The target is a DsrE family protein from a Nitrospirota bacterium: MAAYLILISSAPDTKNFNRVFYTAGSLREDKNDVSLFFIQDGVRAAIDSDWPTKRELDKLINSGVKCYALDEDLRLRGFEKSILLSEIIPAGYNELVELMAAEGVSTLGAF

The starting binder is a nanobody, numbered sequentially along its chain: QVQLQESGGGLVQAGGSLRLSCAASGTILFGRNSGWYRQAPGKERELVAGITYNRKTNYADSVKGRFTISRDNAKNTVYLQMNSLKPEDTAVYYCAVEKSPYSSNPLELLYWGQGTQVTVSS

The site spans several of the target's strands and a neighbouring helical stretch. It mixes hydrophobic residues (A3, Y68, I89, L99, V105) with charged ones (D33, K66, E95, E98), and all three of the nanobody's binding loops, CDR1 to CDR3, reach it. Every structure and binding change described here is a computational prediction, not an experimental observation.

Round 1 pairs Y53G in CDR2 with Y102G in CDR3, and predicted affinity turns out far lower than at the start. Y53 lay against the target's K66, Y68 and I89 and hydrogen-bonded to the C67 backbone. Y102 covered the target's A3, L5, D33, S35, L99 and V105, with a hydrogen bond to the L99 backbone. Glycine has no side chain to replace either ring, and the variant finds no reliable placement.

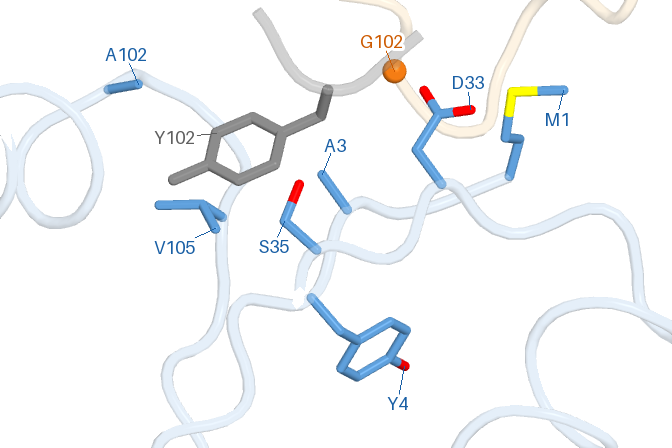
Y102G laid onto the earlier pose near target A3, D33, S35 and V105, with the old side chain gray, the new residue orange and the target's residues blue. The close-ups each come from a single predicted structure, whose polar contacts are dashed; some don't hold up in repeat predictions, and the text doesn't count them.

Round 2 tries Y102K alone, which is predicted to underperform the starting design badly. No dependable binding mode emerges. A flexible, charged lysine is probably a poor substitute for a flat ring among the target's A3, L99 and V105.

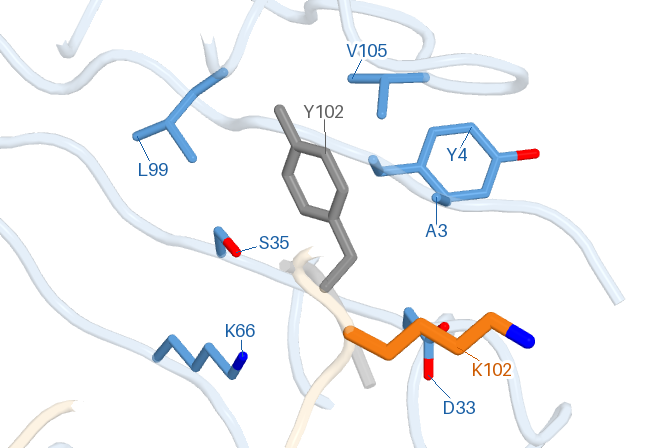
Y102K with target A3, D33, S35, L99 and V105.

In round 3, P101G is predicted to leave a poorer binder. This CDR3 proline touched the target's L99 and made a backbone hydrogen bond to K66. The variant's placement is uncertain, but glycine removes the packing surface and may loosen the loop beside Y102.

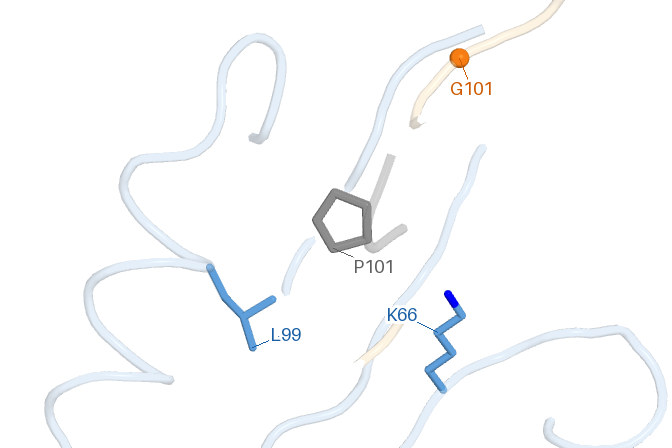
P101G laid onto the earlier pose, with target K66 and L99.

Round 4 combines G31N in CDR1 with E98D and Y102F in CDR3, and modelled affinity comes out lower. The backbone of G31 bonded to the target's K66, and the binder's E98 formed a salt bridge with the same lysine. Aspartate has a shorter reach, and phenylalanine lacks tyrosine's hydroxyl, but without a trustworthy structure no single mutation can be blamed.

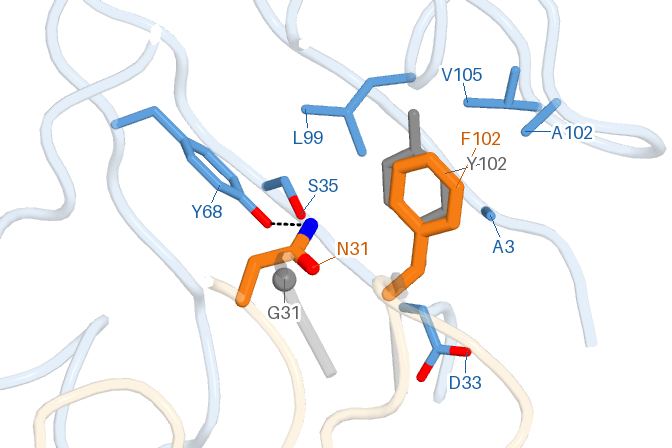
Y102F and G31N with target D33, S35, Y68 and L99.

Round 5 brings N54L in CDR2, which is predicted to outperform the starting design. Asparagine touched the target's I89, and leucine reaches both I89 and E87. That extra packing may explain the gain, although Y53 loses touch with the target's Y68, and the binder's E98 and S104 lose their bonds to K66 and D33. This becomes the best design so far.

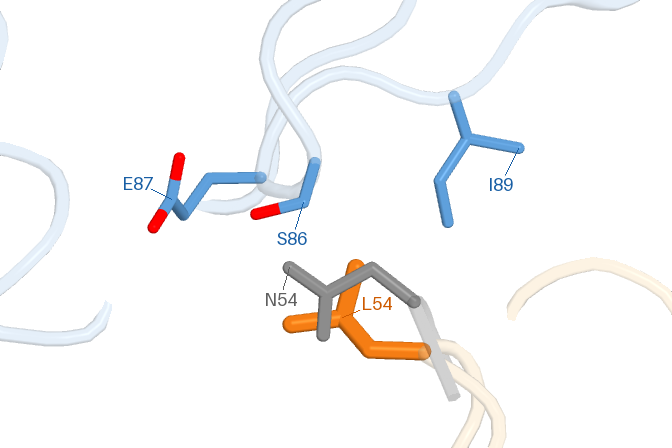
N54L with target S86, E87 and I89.

Against that design, round 6's Y102E is expected to give a much poorer binder. The tyrosine's contacts with the target's A3, L99, A102 and V105 give way to an unresolved complex. Glutamate would bring a negative charge to a largely hydrophobic patch, close to the target's already negative D33. Both charges now look unwelcome here.

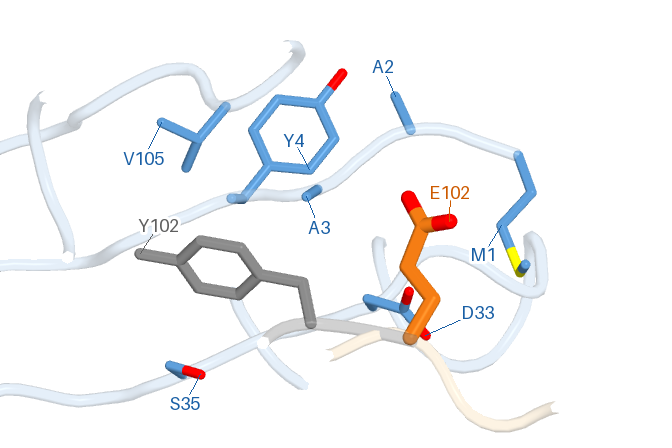
Y102E laid onto the earlier pose, with target A3, D33, S35 and V105.

Round 7 makes Y102F and L107F in CDR3, and predicted affinity stays about the same. F102 keeps the target's A3, L99, A102 and V105, but loses D33, S35 and the hydrogen bond to L99. Position 107 has no lasting contact either way. Elsewhere, the binder's E98 and S104 recover their bonds, and S104 adds one to the target's G64 backbone. The ring seems to matter more than its hydroxyl, but neither mutation is kept.

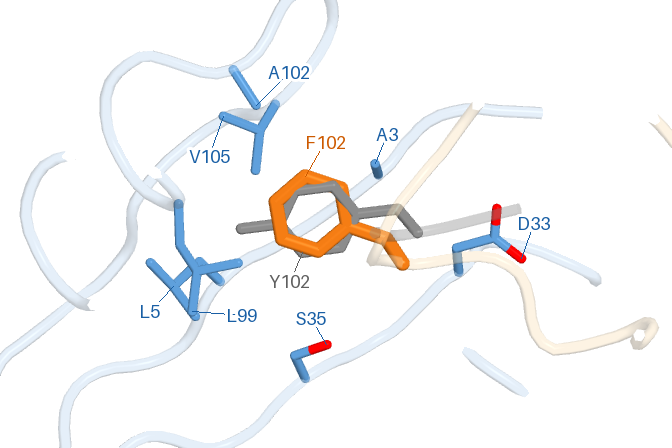
Y102F with target A3, L99, A102 and V105.

Round 8's pair, G31N and the CDR3 mutation S103I, is predicted to beat the best design so far. N31 keeps the backbone bond to the target's K66, adds a hydrogen bond to Y68, and rests against Y68 and I89. Where serine only grazed the target's D33, I103 fits against R28, D33, G64 and V65. Both larger side chains plausibly fill unused space, even as F30 gives up the target's Y68 and A91, and L54 gives up I89. Both mutations carry forward.

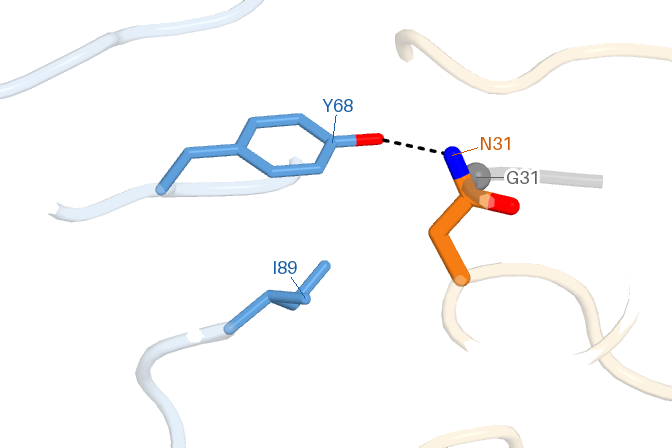
G31N with target Y68 and I89.

In round 9, S100N and N105R in CDR3 are predicted to make a better binder. N100 retains serine's backbone bond to the target's K66 and adds a hydrogen bond to D33. The binder's position 105, previously without a stable partner, now forms a salt bridge to D33, a natural match for a long, positive arginine. Either could be responsible, and both are kept.

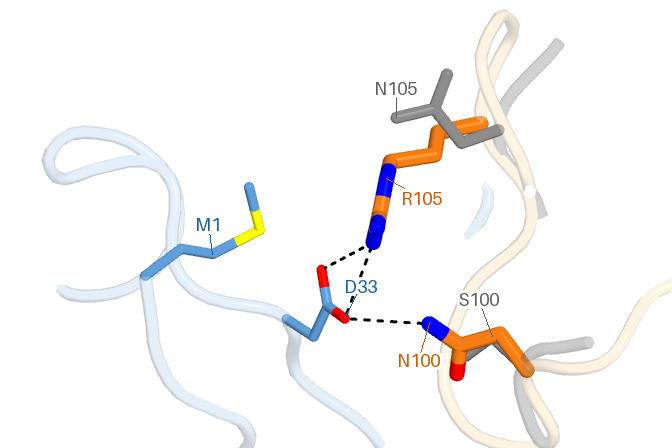
S100N and N105R with target M1 and D33.

Round 10 introduces Y53F, I103S and R105S, and computed affinity falls sharply. Y53 was lying against the target's K66 and I89, and the variant has no credible pose. Serine is too small to reproduce I103's packing and cannot make R105's salt bridge, so those are likely costs, though the missing hydroxyl at 53 may also contribute.

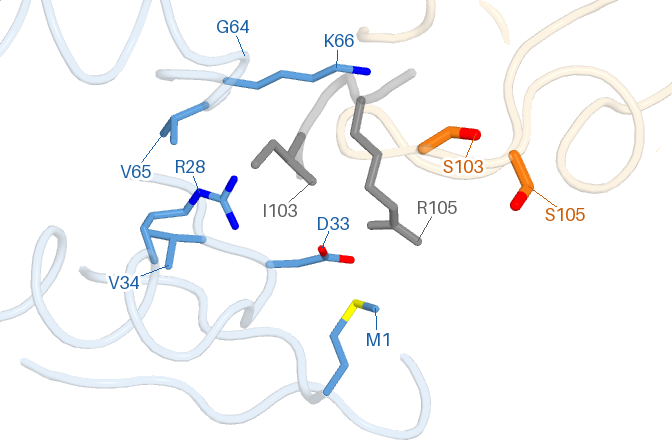
I103S and R105S laid onto the earlier pose, with target R28, D33, G64 and V65.

Round 11's N100S and E108D, both in CDR3, are predicted to roughly match the best design so far. S100 drops the hydrogen bond to the target's D33 but keeps its backbone bond to K66, and neither acid at 108 engages the target consistently. This suggests that the arginine supplied most of round 9's gain. The design stays as it was.

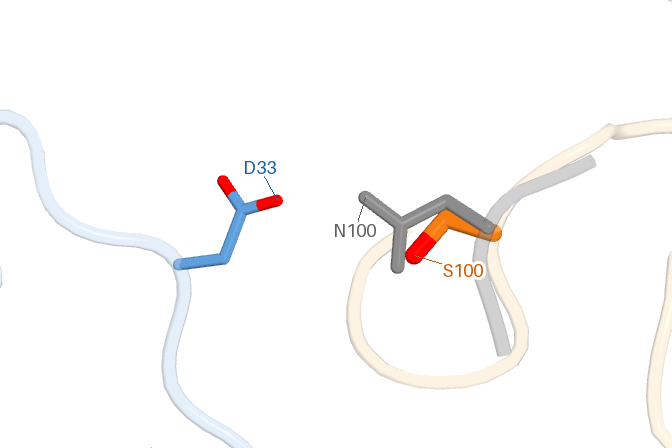
N100S with target D33.

With I103L and R105W in round 12, the binder is expected to be far poorer, and its position on the target becomes unclear. Tryptophan cannot replace the salt bridge to the target's D33. Leucine branches differently from isoleucine and may fit less well against R28, G64 and V65, but the two effects cannot be separated.

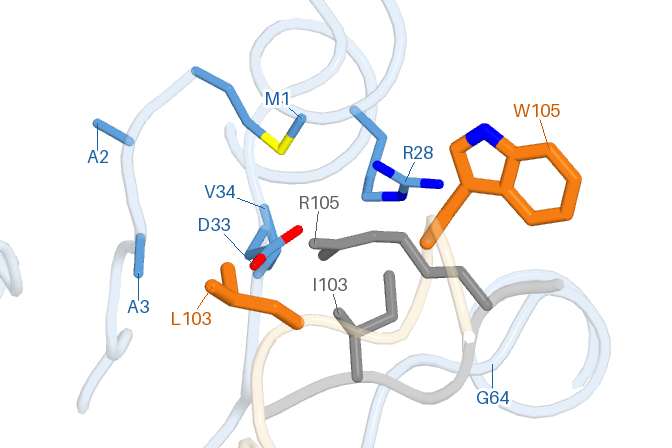
I103L and R105W laid onto the earlier pose, with target R28, D33 and G64.

Round 13 tests I28S in CDR1, and predicted affinity turns out far lower. By now the isoleucine only brushes the target's E95, so its contacts do not explain the drop or the lack of a reliable pose. It may instead support the loop that carries F30 and N31.

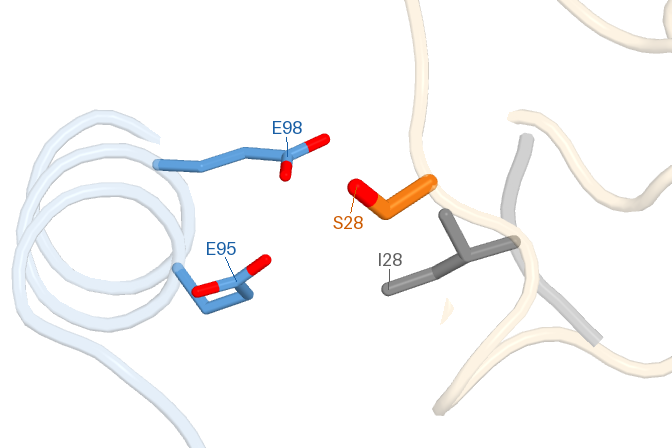
I28S with target E95 and E98.

Round 14 combines Y102T and I103T, which are predicted to fall well short of the best design so far. Y102 lay against the target's S35, L99 and V105 and bonded to the K66 and L99 backbones, while I103 covered R28, D33, G64 and V65. No convincing complex forms with the threonines, which are probably too small and polar to fill these neighbouring spaces.

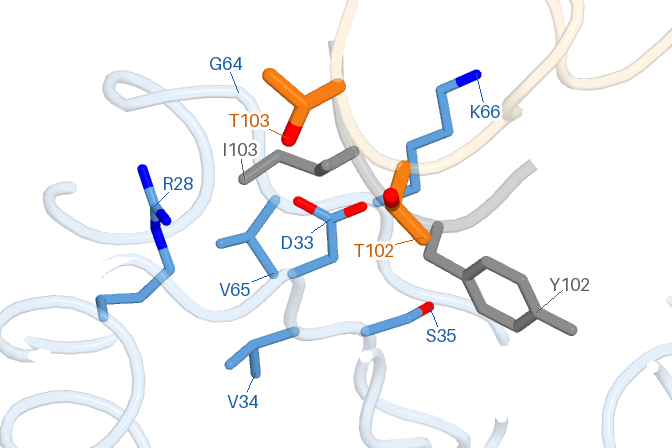
Y102T and I103T laid onto the earlier pose, with target R28, D33, S35 and K66.

In round 15, L54N, R55G and N100S are predicted to yield a better binder. The restored N54 trades leucine's contact with the target's E87 for hydrogen bonds to the side chain and backbone of S86. Y53 leaves the target's K66 to lie against E87 and bond to its backbone, and the binder's K56 gains a salt bridge to E87. S100 again gives up the bond to D33.

Position 55 has no persistent contact before or after, but glycine may let CDR2 settle differently. That could explain why asparagine works at 54 now, when leucine was favored in round 5, though R55G is never tested alone. All three mutations are kept.

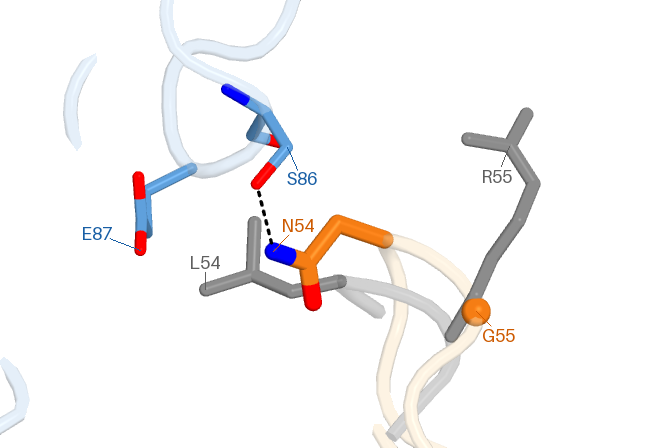
L54N and R55G with target S86 and E87.

Round 16 makes R32Y in CDR1 along with Y53F and P101V, and modelled affinity is far lower. R32 had only slight contact with the target's K66. Phenylalanine cannot make Y53's bond to the E87 backbone, and valine lacks the rigidity of P101, which touched L99 and bonded through its backbone to Y68. With no reliable structure, any of the three could be at fault.

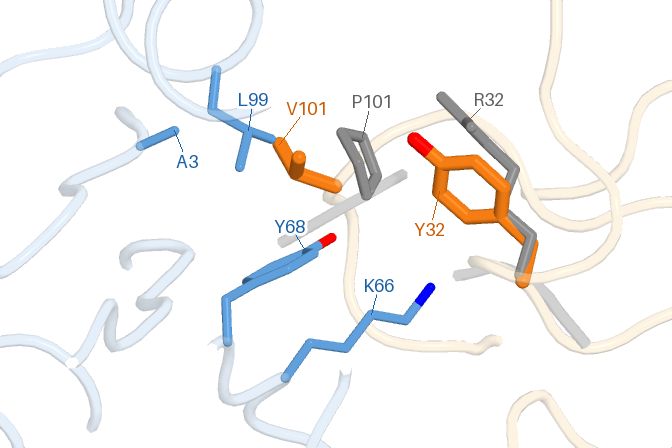
P101V and R32Y laid onto the earlier pose, with target K66, Y68 and L99.

Round 17's Y53W, S100I and S104P are predicted to underperform the best design so far by a wide margin, again without a clear pose. Tryptophan may be too bulky for Y53's place by the target's E87 and I89. S100 and S104 bonded through their backbones to K66 and G64. Isoleucine could crowd the former bond, while proline, which restricts the backbone and has no amide hydrogen, could disrupt the latter.

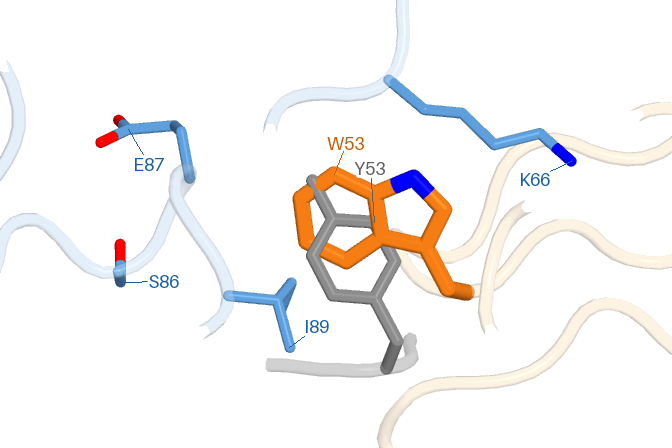
Y53W with target K66, S86, E87 and I89.

In round 18, Y53N and Y102F are predicted to leave a far poorer binder. F102 keeps the tyrosine's packing and its backbone bond to the target's K66, and adds contact with A102, but loses the bond to L99. N53 still touches I89 but no longer reaches E87, and the N54 side-chain bond to S86 and K56's salt bridge to E87 disappear too. Since Y102F was tolerated in round 7, the unravelling of CDR2's contacts is the likelier cause.

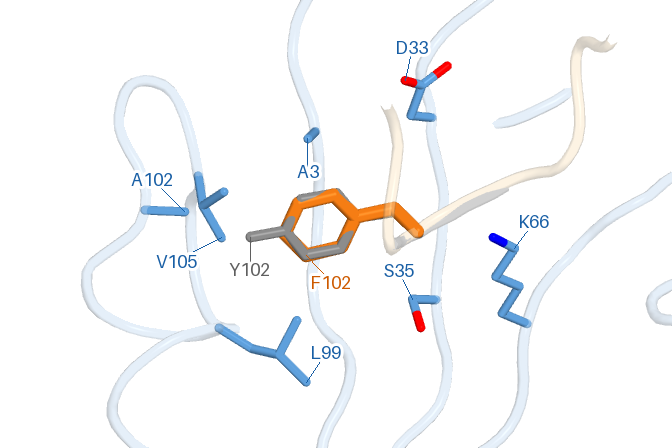
Y102F with target A3, S35, K66, L99 and V105.

The best design overall comes from round 15. It differs from the start by G31N, R55G, S103I and N105R, has a confidently modelled interface, and is predicted to bind far better: QVQLQESGGGLVQAGGSLRLSCAASGTILFNRNSGWYRQAPGKERELVAGITYNGKTNYADSVKGRFTISRDNAKNTVYLQMNSLKPEDTAVYYCAVEKSPYISRPLELLYWGQGTQVTVSS

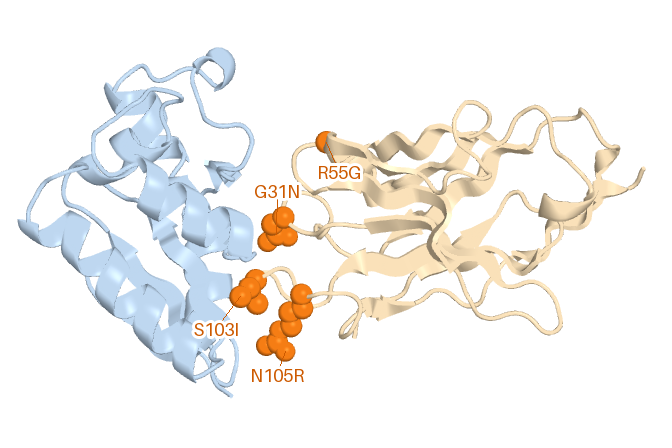
The whole final complex, with the target pale blue, the binder pale orange and side chains that differ from the start as orange spheres.

For this target, the predictions favor an aromatic ring at binder position 102, over the target's A3, L99 and V105. Tyrosine is the best-supported choice, and phenylalanine can be tolerated. Around it, they favor proline at 101, isoleucine at 103 against the target's R28, G64 and V65, and arginine at 105 to pair with D33. The binder's S100 and S104 supply backbone bonds, and its E98 pairs with the target's K66.

In CDR1, the predictions favor keeping I28 and placing asparagine at 31 to bond with the target's Y68, beside F30 on I89 and E95. In CDR2, they favor Y53, N54, G55 and K56 together, presenting a ring, hydrogen bonds and a positive charge to the target's S86, E87 and I89. They argue against charged or small residues at 102, glycine at 101 and serine at 28. Replacing Y53, I103 or R105 also looks risky, although those losses always come alongside other mutations.